Mutational analysis of a nanobody modelled against a DUF6527 family protein

The target was a DUF6527 family protein from Gammaproteobacteria.

Target sequence: MIWLARIWAAIRKVVSRWFETELRTYRVEGDTLPKYIHSNHLIHLVDDGESWSAAFMCPCGCGDVLEVALIKNARQSWTLSVDAENRPTLHPSIWRTTGCRSHFWIRKGHIHWCGKTG

Starting nanobody, numbered sequentially rather than by an antibody scheme: QVQLQESGGGLVAAGGSLRLSCAASGNVYSIRSMGWYRQAPGKERELVASILLGRPPNYADSVKGRFTISRDNAKNTVYLAMASLKPEDTAVYYCAAELFSVGGRASSSGYYYKYWGQGTQVTVSS

All structures were computed rather than measured, so every effect on binding should be read as a prediction.

1. When R55G+G104S+Y112P was applied to the starting nanobody, predicted binding went down. In CDR2, R55 had formed salt bridges with the target's D47 and E50 and a hydrogen bond to the D47 backbone. In CDR3, Y112 had rested against target L33 and E67, while G104 only grazed target R96 and T98. The variant could not be placed reliably on the target. Removing a positive charge from an acidic patch was a plausible cause, although the mutations were not separated. The starting design remained the incumbent.

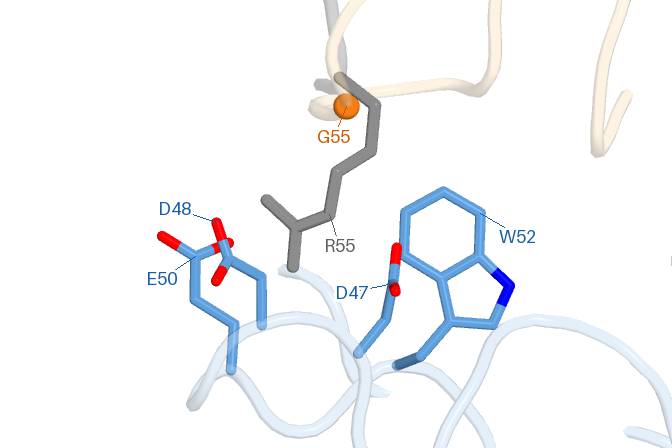
R55G beside target D47, D48, E50 and W52, with the old side chain in gray, the new in orange and the target residues in blue. Dashes in these pictures mark polar contacts in a single prediction; only those that persist from model to model count as bonds in the text.

2. Given S30D+N58K+G103N, the design was expected to surpass the incumbent in binding the target. Neither S30 in CDR1 nor N58 in CDR2 had made a lasting contact. The new D30 lay against target A74 and R75 and hydrogen-bonded to the backbone of R75 and Q76, while K58 formed salt bridges with target D31 and D47. N103 in CDR3 remained marginal, brushing target Q76 and T97. Elsewhere, the binder's R32 and F100 gained packing against target E67 and V68, respectively, and its Y29 lost contact with target R75. Better charge complementarity probably contributed, but no single mutation could be credited. All three were carried forward.

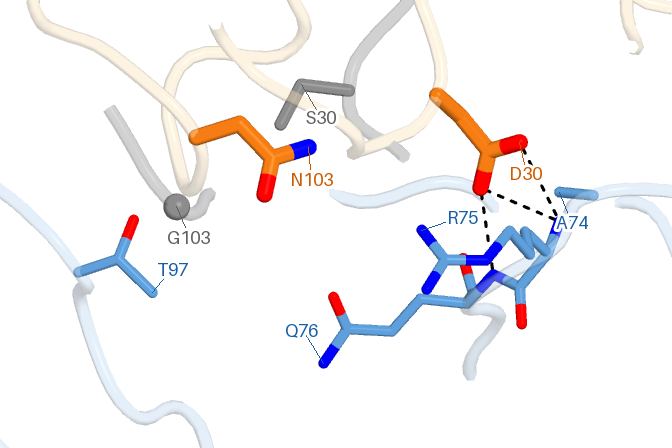
S30D and G103N with target A74, R75, Q76 and T97.

3. For L52Y+G104D, the computed verdict on binding was strongly unfavorable. L52 in CDR2 had sat against target D31 and W52, whereas G104 had only skimmed target T98. No dependable model of the new complex emerged. Tyrosine may have been too bulky for the leucine's site, though the added charge and reduced flexibility in CDR3 could also have mattered.

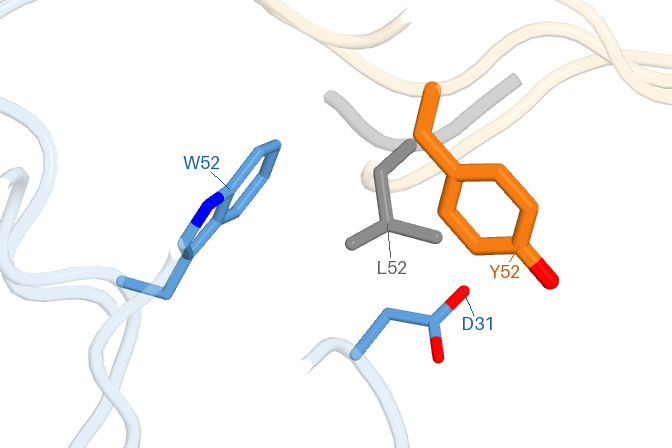
L52Y with target D31 and W52.

4. When S107R+Y112G was introduced, predicted binding rose. S107 in CDR3 had made no persistent contact, and the longer arginine reached lightly to target K35, Y36, I37 and V65. The binder's Y112 no longer held a steady contact in the incumbent, and glycine made none either, which suggested that the ring was dispensable. The binder's N103 also gained hydrogen bonds to target T97, including its backbone. The benefit may therefore have come partly from a resettling of CDR3. Both mutations entered the new incumbent.

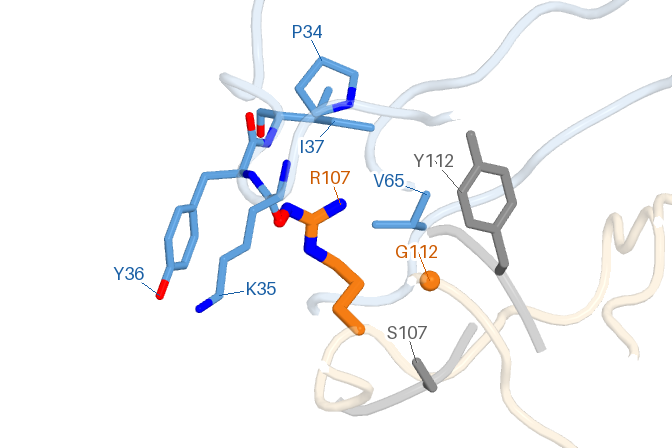
S107R+Y112G with target P34, K35, Y36, I37 and V65, the old binder superposed on the new pose.

5. Given R55N+F100R, the design was expected to fall far short of the incumbent in binding. R55 had paired with target D47 and lain along E50 and W52, while F100 in CDR3 had covered target W52, E67, V68 and A69. The variant had no credible bound position. Asparagine could not preserve a salt bridge, and arginine probably suited the largely nonpolar patch less well than phenylalanine, despite the nearby glutamate. Either change could have accounted for the loss.

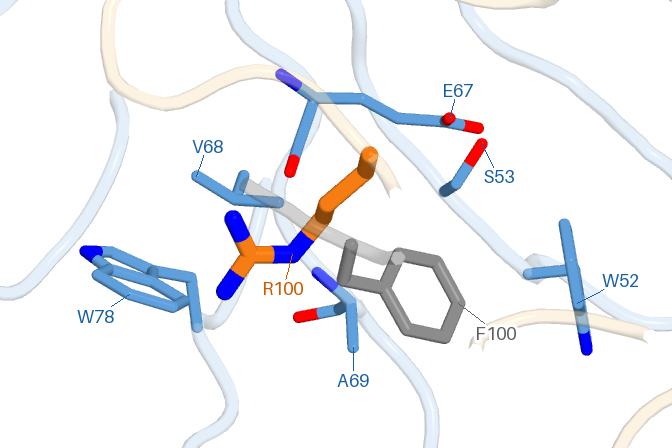
F100R with target W52, S53, E67, V68, A69 and W78, the variant superposed on the earlier design's pose.

6. For R107F alone, the predicted effect on binding was unfavorable. The arginine's light contacts with target K35, Y36, I37 and V65 disappeared, and phenylalanine found no stable partner. A flexible, positively charged side chain appeared to suit this position better than an aromatic ring, although such faint contacts explained the difference only in part. R107 was retained.

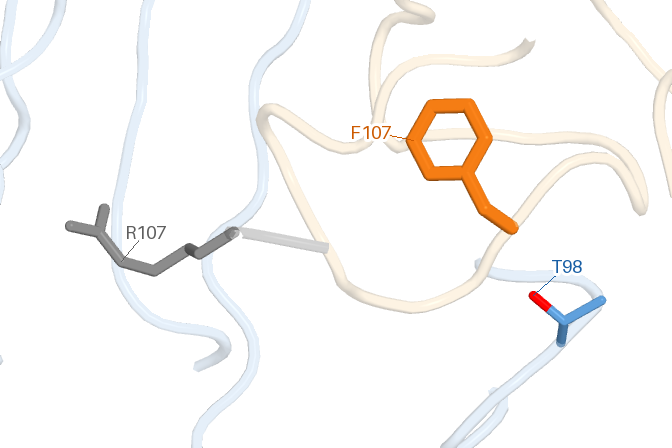
R107F with target T98, the old binder superposed on the new pose.

7. When L52F+R107K was applied, modelled binding dropped sharply. F52 still met target D31 and W52 but lacked the leucine's contact with target D47. K107 kept the positive charge, yet merely brushed target G63 in place of the arginine's partners. In CDR1, D30 lost both its packing against target R75 and its hydrogen bond to that residue's backbone. The disturbance thus seemed to spread beyond the mutated sites, perhaps because the larger ring altered how the nanobody was seated.

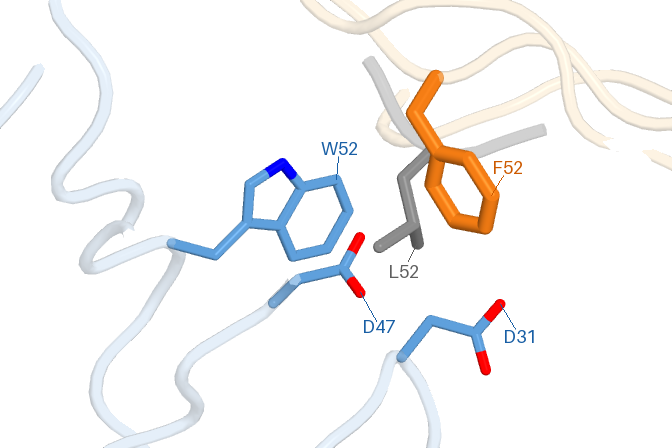
L52F with target D31, D47 and W52.

8. With R32N+L53V+S101A, the design was expected to bind far less well than the incumbent. R32 in CDR1 had formed a salt bridge with target E67, hydrogen-bonded to the D31 backbone and leaned on W52. L53 in CDR2 had contacted target I71 and A74, with a hydrogen bond from its backbone to target W52. S101 in CDR3 had paired backbone to backbone with target E67. The new complex was too uncertain to interpret. Since backbone bonds can in principle survive substitution, the shortened side chains at binder positions 32 and 53 were the likelier causes.

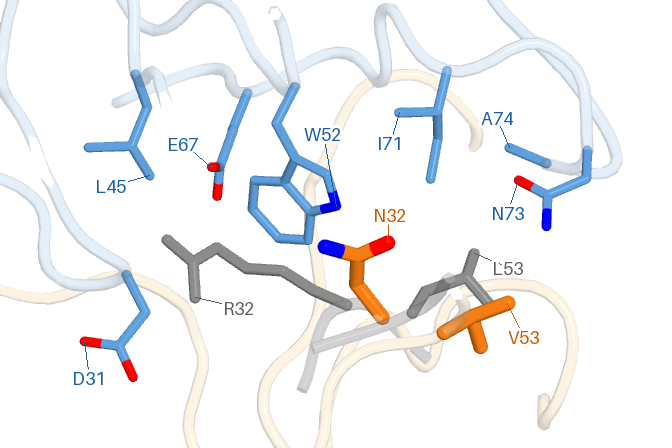
R32N and L53V with target D31, L45, W52, E67, I71, N73 and A74, the variant superposed on the earlier design's pose.

9. In the case of L52I+L53I+F100L, the computed verdict was strongly unfavorable. All three original residues had engaged target W52, and together they had also covered target D31, D47, E67, V68, A69, I71 and A74. Although each replacement was hydrophobic, no convincing bound arrangement was found. Shape therefore seemed to matter somewhere in this cluster, since isoleucine branches closer to the backbone than leucine, and leucine lacks the flat face of phenylalanine.

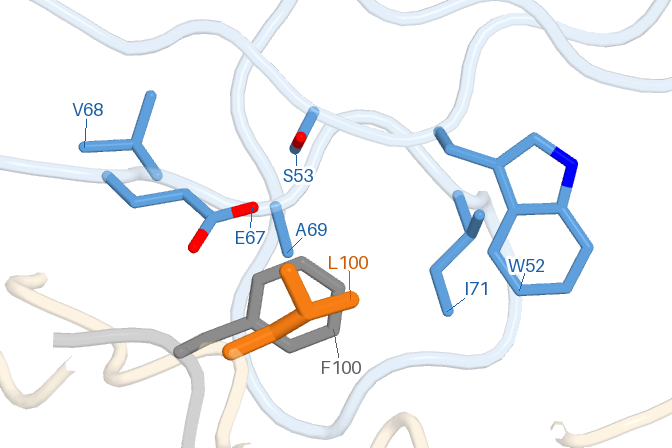
F100L with target W52, S53, E67, V68, A69 and I71.

10. When R55H was applied on its own, predicted binding fell steeply. The arginine had supplied a salt bridge to target D47, a hydrogen bond to its backbone, and packing against D47, E50 and W52. With histidine, the nanobody could not be positioned with confidence. Being shorter and mostly uncharged at neutral pH, histidine probably lacked both the reach and the charge for this acidic patch. The result isolated the importance of R55 and agreed with the earlier designs carrying glycine or asparagine there.

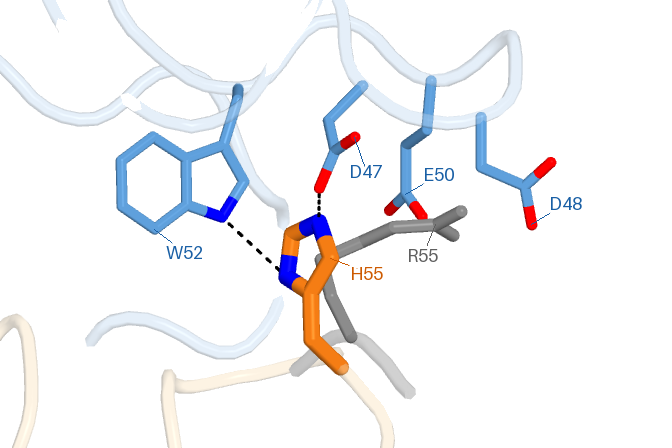
R55H with target D47, D48, E50 and W52.

11. Given S33T, the design was expected roughly to equal the incumbent in binding. Neither serine nor threonine at this CDR1 position made a sustained contact with the target. The extra methyl group was apparently accommodated without adding anything to the interface, and the incumbent kept its serine.

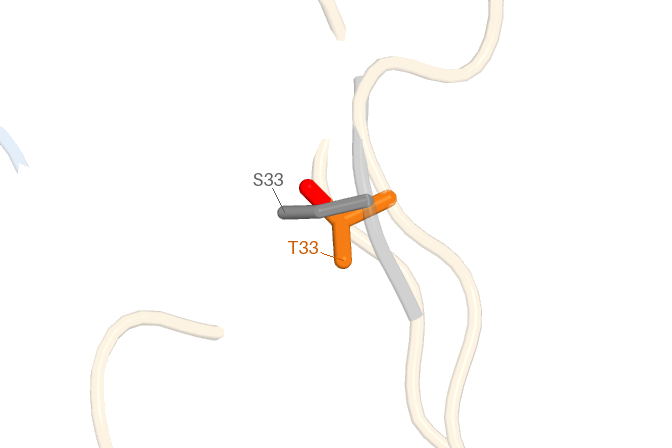
S33T, with no target residue near enough to be drawn.

12. For Y29W+R32L+G54V, the binding prediction was strongly unfavorable. Y29 had lain against target R75 in the incumbent, R32 had engaged target D31, W52 and E67, and G54 in CDR2 had just reached target N73. The variant yielded no trustworthy complex. Leucine could offer neither the salt bridge nor the side-chain hydrogen bonding of arginine, a likely source of the loss. Crowding by tryptophan, or strain from valine in place of a flexible glycine, could not be excluded.

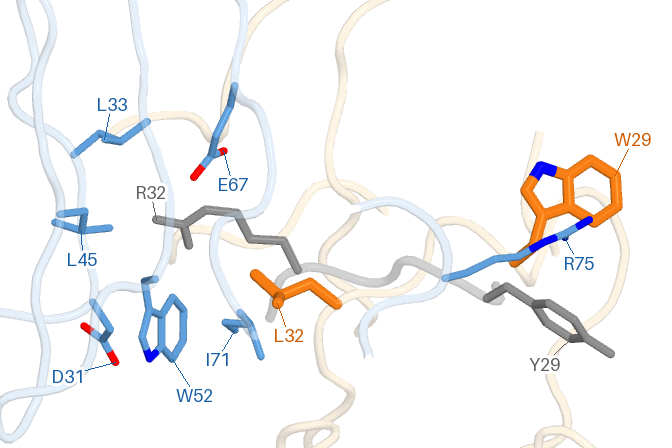
R32L and Y29W with target D31, L33, L45, W52, E67, I71 and R75.

13. When L52F was introduced alone, predicted binding went down markedly. Leucine had fitted against target D31, D47 and W52, and this time the phenylalanine variant had no well-defined placement. The mutation was thus sufficient for a large loss without the R107K that had accompanied it in design 7. Together with the tyrosine and isoleucine designs, this suggested a closely fitted site with little tolerance for a different shape.

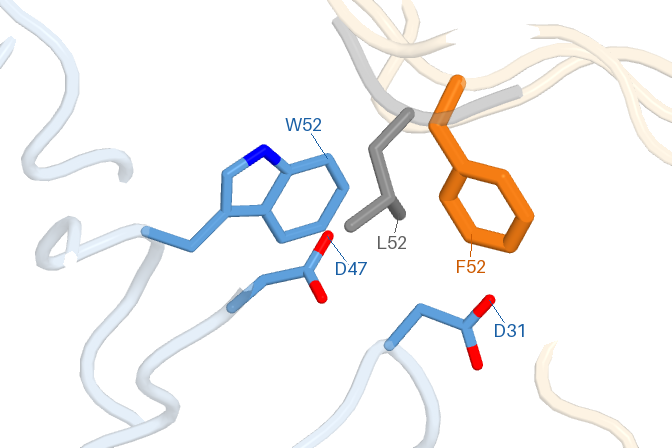
L52F beside target D31, D47 and W52.

14. Given R32Y+L52N+G104Y, the design was expected to fall well below the incumbent in binding. The mutations replaced both R32, the partner of target E67, and L52, which shared its contact with target W52. They also put a large ring where G104 had lightly approached target D64, V65, L66 and R96. No reliable pose was obtained. Lost charge, poorer nonpolar packing and crowding in CDR3 were all possible reasons for the large decline.

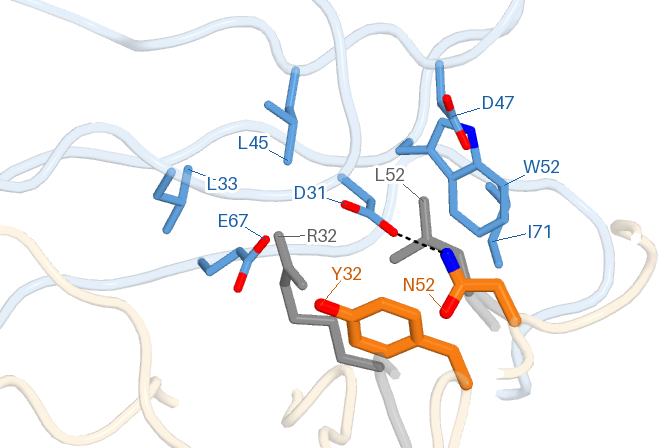
R32Y and L52N with target D31, L33, L45, D47, W52, E67 and I71.

15. For R105T, the computed verdict on binding was favorable. R105 in CDR3 had made a salt bridge with target E67 and a backbone-to-backbone hydrogen bond with target V65, whereas threonine only grazed target L66 and T98. These local losses did not explain the gain, but neighboring contacts changed too. The binder's S101 settled against target L66 and E67, its N103 exchanged the earlier hydrogen bonds to target T97 for a backbone pairing, and its V102 left target W78. In the resulting model, R107 made the bonds to target V65 and E67 that R105 had given up, so the smaller residue may have allowed the loop a better overall fit. The mutation was kept.

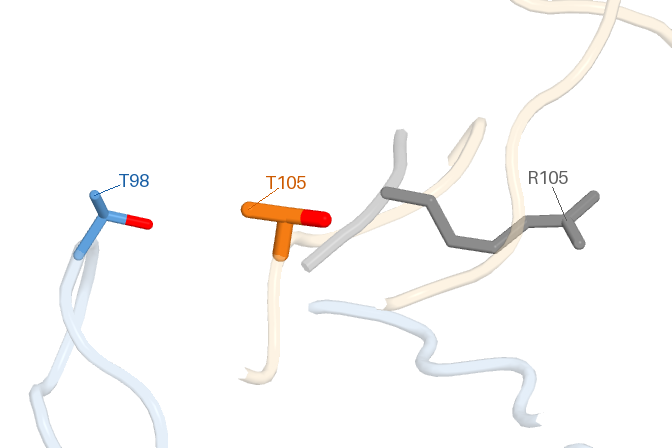
R105T with target T98, the old binder superposed on the new pose.

Design 15 was the best overall and differed from the start by S30D+N58K+G103N+R105T+S107R+Y112G. It was predicted to bind far better than the starting nanobody, although its interface was modelled with only moderate confidence.

Final sequence: QVQLQESGGGLVAAGGSLRLSCAASGNVYDIRSMGWYRQAPGKERELVASILLGRPPKYADSVKGRFTISRDNAKNTVYLAMASLKPEDTAVYYCAAELFSVNGTARSSGYGYKYWGQGTQVTVSS

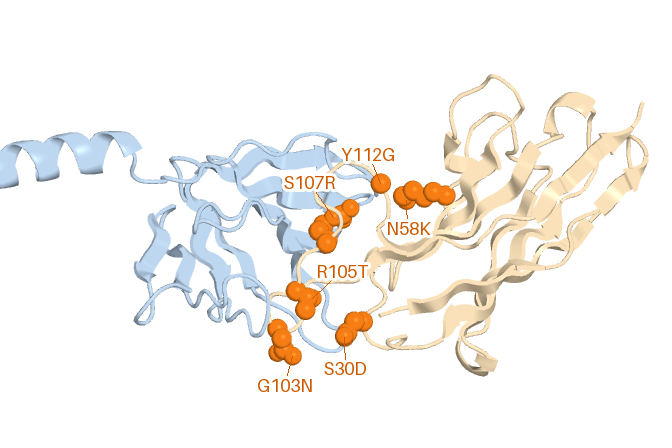
The whole final complex, with the target in pale blue, the binder in pale orange and the side chains that differ from the start as orange spheres.

Taken together, the predictions favored a binder that surrounded target W52 with closely fitting hydrophobic side chains and met the nearby acidic residues with long, positively charged ones. The binder's L52, L53 and F100 provided the hydrophobic cluster. Its R55 and K58 paired with target D47, its R32 and R107 with target E67, and its D30 supplied the opposite charge for target R75. Single mutations supported leucine at binder position 52 and arginine at 55 and 107, while the case for the others rested on contacts and combined mutations.

In CDR3, the models favored backbone hydrogen bonds from S101, N103 and R107 to target E67, T97 and V65, respectively, with threonine preferred to arginine at binder position 105 and no apparent need for a ring at 112. They argued against aromatic residues at binder positions 52 and 107 and against a shorter, neutral residue at 55. Every design that replaced the binder's R32, L53, F100 or G104 was also predicted to bind less well, always alongside other mutations, so the predictions more tentatively favored leaving those residues intact.